# Substitutions in a nanobody designed against ComFB

The target was the late competence development protein ComFB from Selenomonas.

Target sequence: MPIKNTMEEFVQQNIDAVLRMYPDCCSCEKCKEDIMALALNHLPPKYVSTHKGDLFARIATMDPVDKAFIIQEIAKAIQIVHKMPRH

Starting nanobody (VHH), numbered sequentially along its chain: QVQLVESGGGLVQPGGSLRLSCAASGFDFKFTFVNWVRQPPGKGLEWVSGILFNGAIIVYADSVEGRFTIIRDNDKKMVYLQMTSLKTEDTAVYYCAKDIKFLGGSGEPYADHEGQGTQVTVSS

Modelled complex:
């Protein structure tokens, strides 16, 4: 399989749920792009190039601490974008 | 400036209960993940629990799940740790910390603590 950073998928899977906890913050597609970029730049990448590697990366995100870290970085990115939206 | 002040520690017997308090100021509390971490004697920091928003996101370390409850009061800017069924291995200095940090590549999270902590001693 082509190399991918599975953290992108994990952030994508969680961003809408985190945004729903902050209804006063903008959730348009441009803001979501900025939130995703900011969050990913503060998260360690999880590059995989095999289906076995992809499975291990997904199992690791079942750990509550790893999930909490991902959610934290999304929330911090929402705060930043909320203060300085592009639109 | 960021301040996190822990209180409520003490000496309890195994099986006992204790409630820790964390008073927070100097940051945007509603956007901030607040954690309890602990340092057992002679050991490094161990992450215990974290909470975001009005309790919509709560996580626990496996070692405390079912025994500890983290509670958040956004109006008072307080976080609590209700501990029950305490064991001798729960003996530690407990800190509350904003944010959780990740040591790259290891999967061993930590949090920088700001206060002096509160001592919990579980001993018969």
């Amino acid at each position: 399989m082509p190399i991918k950073n599975t953290m992108e998928e994990f952030v994508q899977q969680n961003i809408d749920a985190v945004l729903r906890m902050y209804p006063d913050c903008c959730s348009c597609e441009k803001c979501k792009e900025d939130i995703m970029a900011l969050a990913l730049n503060h998260l360690p990448p999880k590059y995989v190039s095999t289906h076995k590697g992809d499975l291990f990366a997904r199992i690791a995100t079942m750990d509550p601490v790893d999930k909490a870290f991902i959610i934290q970085e999304i929330a911090k990115a929402i705060q930043i974008v909320h203060k300085m939206p592009r639109h | 400036q960021v301040q996190l002040v822990e209180s409520g520690g003490g000496l309890v017997q195994p099986g006992g209960s204790l409630r820790l308090s964390c008073a927070a100021s100097g940051f945007d509390f509603k956007f901030t993940f607040v954690n309890w971490v602990r340092q057992p004697p002679g050991k490094g920091l161990e992450w215990v629990s974290g909470i975001l928003f009005n309790g919509a996101i709560i996580v626990y370390a496996d070692s405390v799940e079912g025994r500890f409850t983290i509670i958040r009061d956004n109006d008072k800017k307080m976080v609590y740790l209700q501990m029950t069924s305490l064991k001798t291995e729960d003996t530690a200095v407990y800190y509350c910390a904003k944010d959780i940090k990740f040591l790259g590549g290891s999967g061993e999270p930590y949090a920088d603590h700001e206060g002096q902590g509160t001592q919990v001693t579980v001993s018969s």

Nothing was tested at the bench, so all structures and effects on binding are computational predictions.

## 1. F31Y

The F31Y design ranked about level with the starting nanobody, which remained the template, the best design so far. Binder F31 had packed against target Y22, C25, I78 and Q79. Tyrosine kept only the Y22 packing but made backbone hydrogen bonds with Y22 and Q79, while binder D28 and K30 lost their hydrogen bonds to the target. These gains and losses may have cancelled.

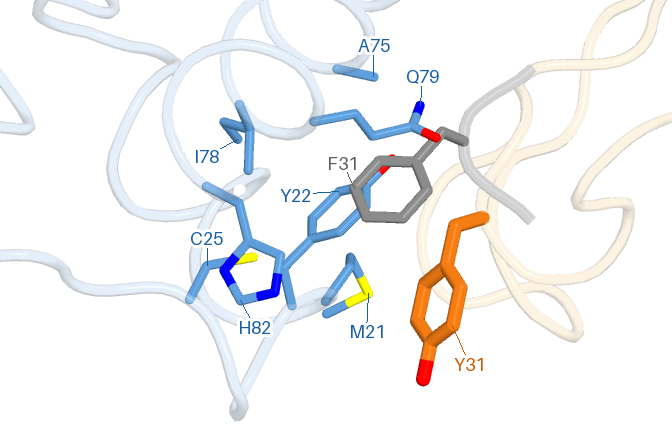
F31Y near target Y22, C25, I78 and Q79, with the old side chain in gray, the new one in orange and target residues in blue. Here and below, any dashes link polar atoms that lie close in one sampled model; the text goes by what most predictions agree on, which may be fewer bonds.

## 2. F33S

With F33S, the nanobody ranked lower than the template. The phenylalanine had rested against target A68 and Q72, whereas the serine design could not be placed reliably on the target. A small polar side chain probably could not cover this stretch of helix.

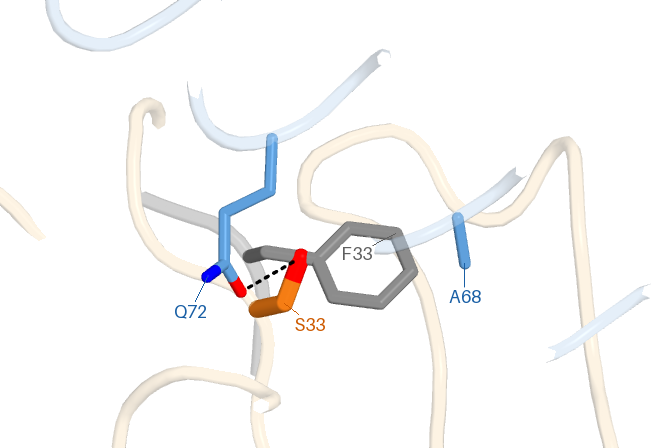
F33S beside target A68 and Q72.

## 3. L52T

The substitution L52T underperformed in silico. Binder L52 had lain against target A75, and the threonine design gave no dependable model of the complex. Being shorter and more polar, threonine may have been a poor partner for the alanine's methyl group.

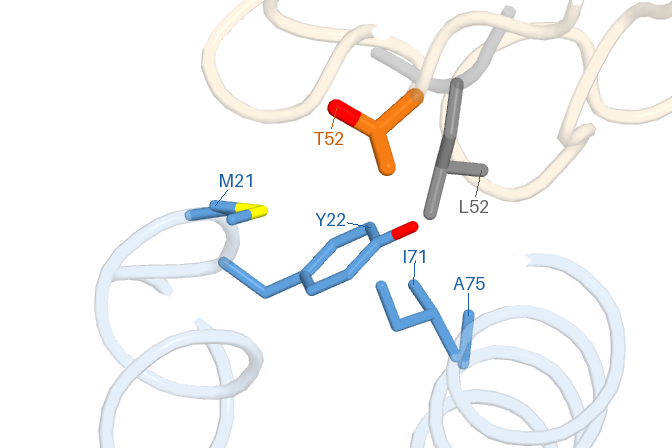
L52T with target M21, Y22, I71 and A75.

## 4. L52Y

Placing tyrosine at the same position, L52Y, also ranked worse than the template. Its binding geometry was uncertain, leaving open what became of the contact with target A75. Since both a smaller and a larger residue fell short, this site seemed to suit a medium-sized, nonpolar side chain.

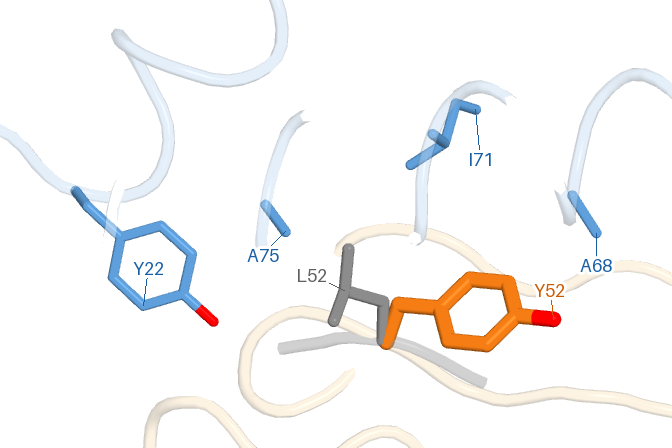
L52Y with target Y22, A68, I71 and A75.

## 5. F33P

The design carrying F33P ranked below the template. It lacked the ring that had covered target A68 and Q72, and no trustworthy arrangement of the two proteins emerged. Like serine, proline probably offered too little surface, and it may also have strained the binder's backbone.

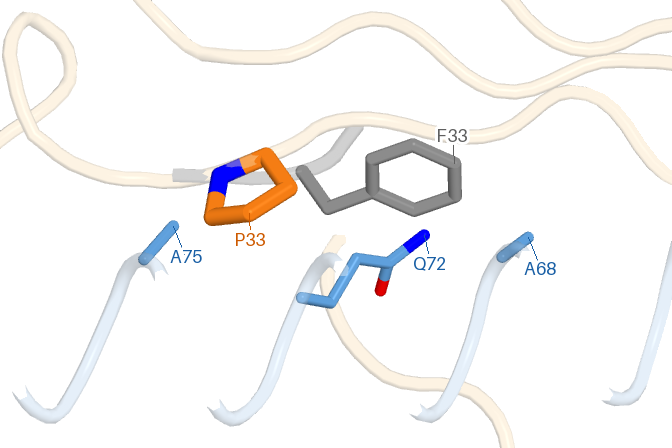
F33P near target A68, Q72 and A75.

## 6. K30P

K30P left the ranking essentially unchanged and was not retained. Proline preserved the backbone hydrogen bond that lysine had made with target Y22, although binder D99 stopped packing against target Q72. Because position 30 engaged the target through its main chain, its side chain probably mattered little.

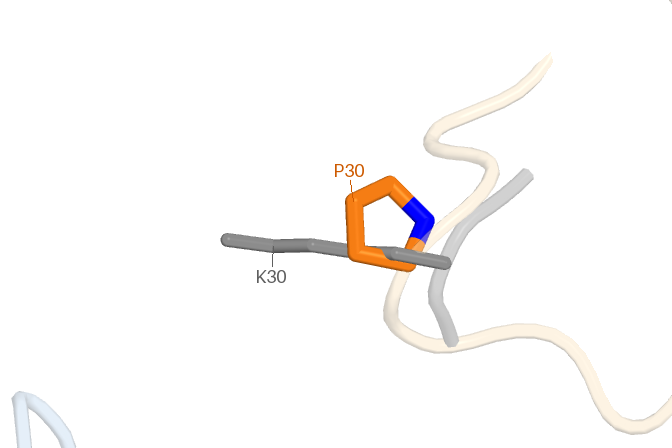
K30P, with no target residue near enough to be drawn.

## 7. I57L

The I57L design ranked on a par with the template, which was kept. Isoleucine had touched target M21 and I71, while leucine reached only I71. The two isomers share their size and hydrophobicity, which may explain why losing the M21 contact carried no evident cost.

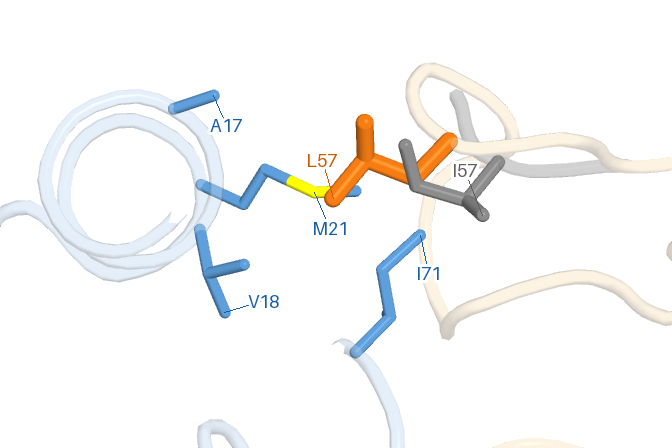
I57L among target A17, V18, M21 and I71.

## 8. F31E

Introducing glutamate through F31E lowered the ranking. The ring that had packed against target Y22, C25, I78 and Q79 was gone, and the new complex was too uncertain for contacts to be assigned. A carboxylate is costly to remove from water and was probably ill suited to this largely nonpolar patch.

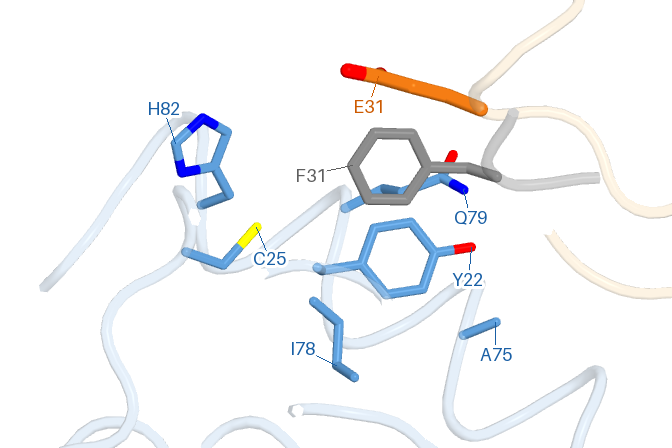
F31E near target Y22, C25, I78 and Q79.

## 9. F102R

F102R outperformed the template in silico and was carried forward. Phenylalanine had packed against target D66 and F69. Arginine instead formed salt bridges with target D63 and D66 and lay against V65. Pairing a long, positively charged side chain with two neighbouring aspartates apparently outweighed the loss of aromatic packing on F69.

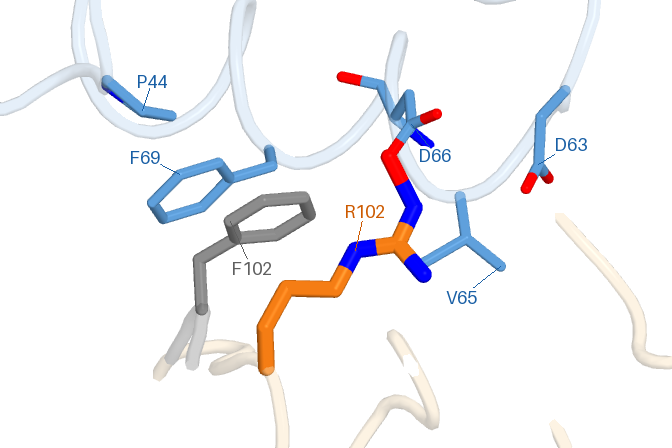
F102R with target D63, V65, D66 and F69.

## 10. F31N

Added to the template bearing R102, F31N ranked worse. Asparagine made a backbone hydrogen bond with target Q79 but gave up the packing on Y22, C25, I78 and Q79, and binder K30 lost its bond to target Y22. New contacts elsewhere, including binder W47 with target A68, did not appear to compensate for the missing ring.

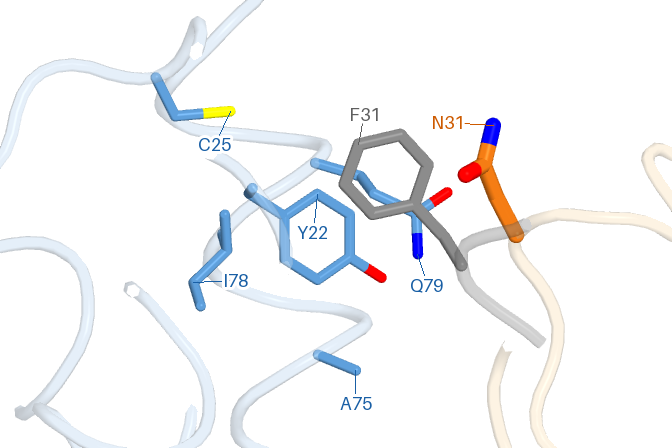
F31N beside target Y22, C25, I78 and Q79.

## 11. F33E

The F33E design ranked far lower than the template. No reliable binding mode replaced the one in which phenylalanine met target A68 and Q72. Glutamate removed the broad nonpolar face, as serine and proline had, and placing a charge against the helix may have added a further penalty.

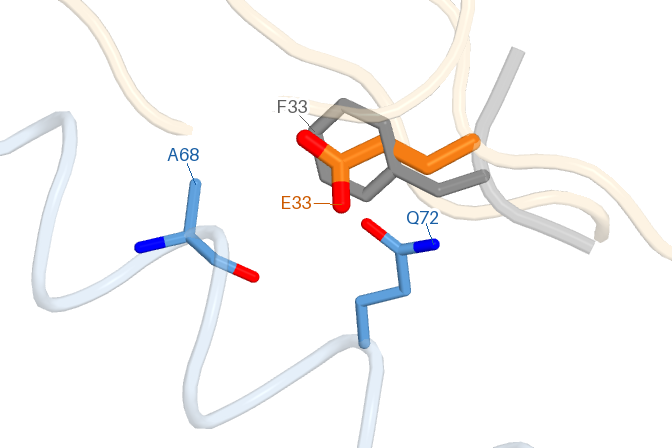
F33E beside target A68 and Q72.

## 12. D99E

Lengthening an acidic side chain with D99E made little difference to the ranking, so the template kept aspartate. The salt bridge with target K76 survived, but glutamate no longer packed against target Q72 and came close to the like charge of E73. Added contacts, from binder W47 to target A68 and binder I57 to target V18, may have offset any repulsion.

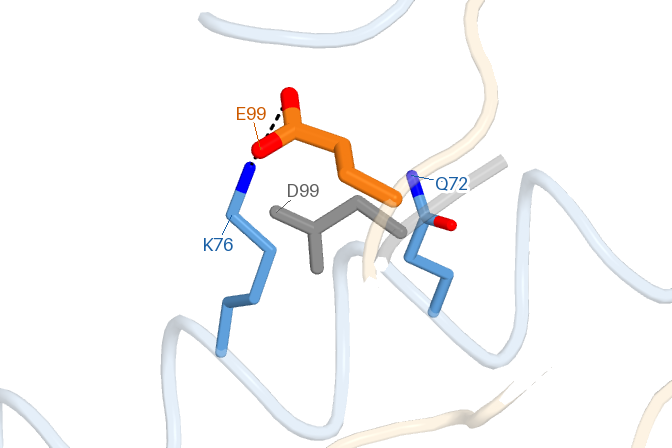
D99E with target Q72 and K76.

## 13. F31L

F31L underperformed the template in silico. Leucine retained packing on target Y22 and made backbone hydrogen bonds with Y22 and Q79, but no longer packed against C25, I78 or Q79. Tyrosine had made the same contacts without penalty, so these alone did not explain the result. The comparison suggested a need for an aromatic ring beyond simple hydrophobicity.

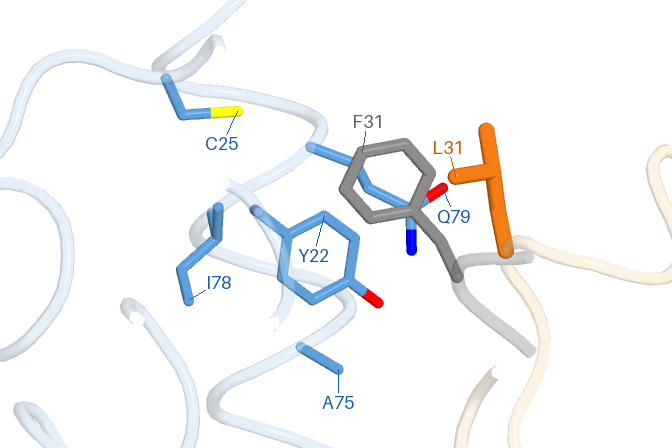
F31L near target Y22, C25, I78 and Q79.

## 14. F53L

With F53L, the design ranked higher and became the template. Phenylalanine had contacted target M21 and Y22, and leucine kept both while adding V18 and I71. Binder L52 also gained a contact with target I71, and binder I57 one with target A68. The smaller, branched side chain probably fitted more closely into this hydrophobic patch, letting its neighbours settle against the helix.

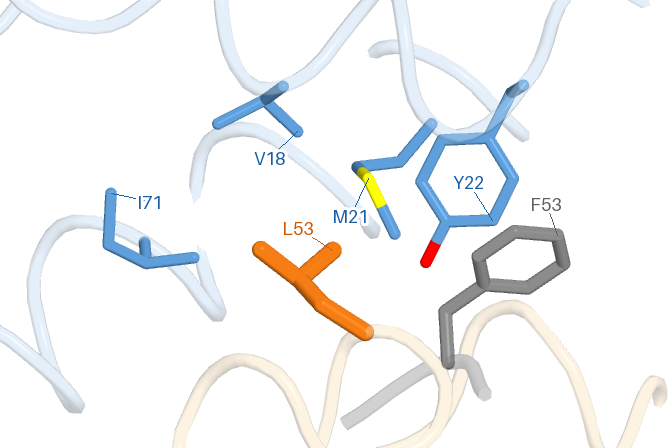
F53L among target V18, M21, Y22 and I71.

## 15. F31N with L53 present

On the template containing L53 and R102, F31N ranked far worse. Phenylalanine had packed against target Y22, C25 and Q79, whereas asparagine packed only against Y22, with backbone hydrogen bonds to Y22 and Q79. Binder L52 and L53 both lost contact with target I71, suggesting that their close fit depended partly on the ring at position 31.

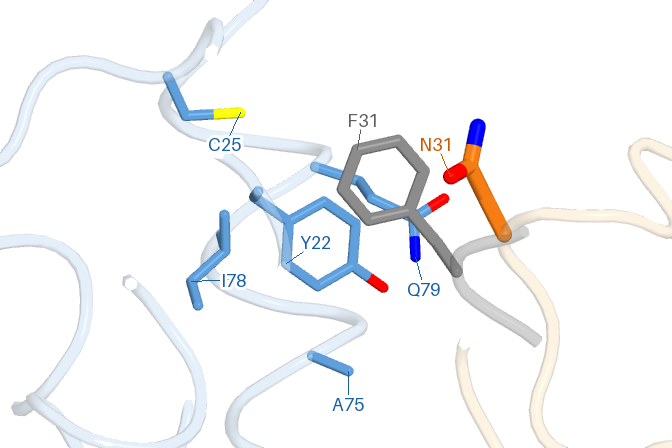
F31N with target Y22, C25, A75, I78 and Q79.

## 16. V34M

The substitution V34M ranked better than the template and was adopted. Neither valine nor methionine touched the target consistently, and the only contact change was the loss of packing between binder V59 and target A68. The contacts therefore did not explain the gain. Methionine may have altered packing within the nanobody, next to binder F33.

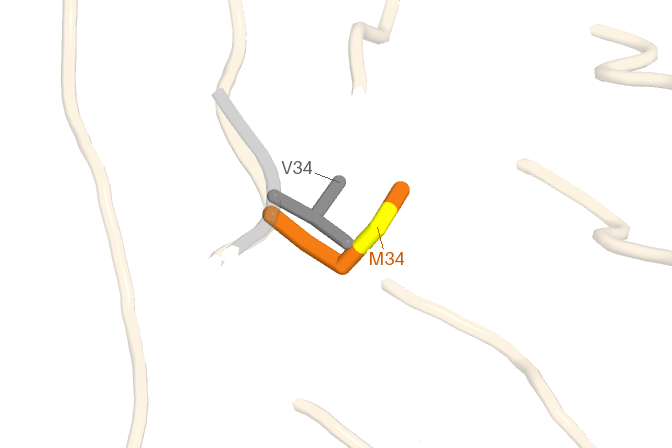
V34M, with no target residue close enough to appear.

## 17. F31N with M34 present

When F31N was made in the template carrying M34, it ranked far lower. Asparagine again exchanged packing on target C25 and Q79 for backbone hydrogen bonds with Y22 and Q79, while still resting against Y22. The nanobody shifted on the target, and binder D28, K30 and L52 lost contacts with target Q79, Y22 and I71, respectively. Although binder F33 and W47 gained contacts, the movement suggested that F31 had helped to anchor the interface.

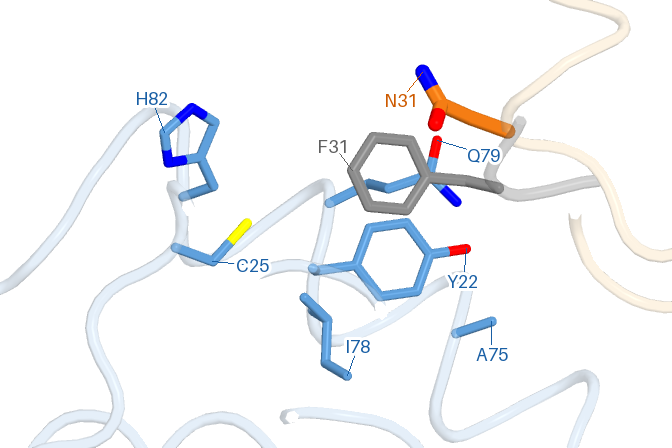
F31N near target Y22, C25, Q79 and H82.

## The best design and what the predictions favored

The best design combined V34M, F53L and F102R. It ranked far higher than the starting nanobody, and its interface was predicted with moderate confidence.

Final sequence: QVQLVESGGGLVQPGGSLRLSCAASGFDFKFTFMNWVRQPPGKGLEWVSGILLNGAIIVYADSVEGRFTIIRDNDKKMVYLQMTSLKTEDTAVYYCAKDIKRLGGSGEPYADHEGQGTQVTVSS

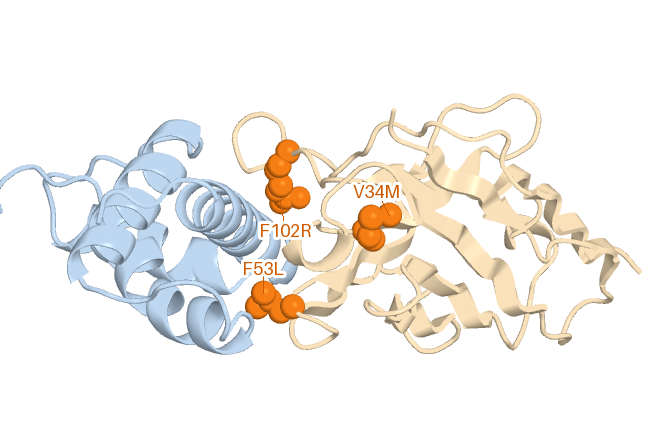
The whole final complex, with the target in pale blue, the binder in pale orange and the side chains that differ from the start as orange spheres.

The predictions favored a hydrophobic centre built around two aromatic binder residues. F31 covered target Y22, C25 and Q79, with tyrosine the only tolerated replacement among those tried, while F33 covered target A68 and Q72. Beside them, medium-sized aliphatic side chains were preferred: leucine at binder position 52 against target I71 and Q72, and leucine at 53 against target V18, M21, Y22 and I71. Binder position 57 accepted isoleucine or leucine, and methionine was favored over valine at 34 despite making no steady target contact.

Around this centre, the models favored complementary charges, with arginine at binder position 102 facing target D63 and D66. Either acidic residue at binder position 99 paired with target K76. The final model also included a salt bridge from binder D28 to target K83 and contacts from binder I100 to target F69 and Q72, although neither binder position was varied. The choices to avoid, according to the predictions, were glutamate, asparagine or leucine at binder position 31, serine, proline or glutamate at 33, and threonine or tyrosine at 52.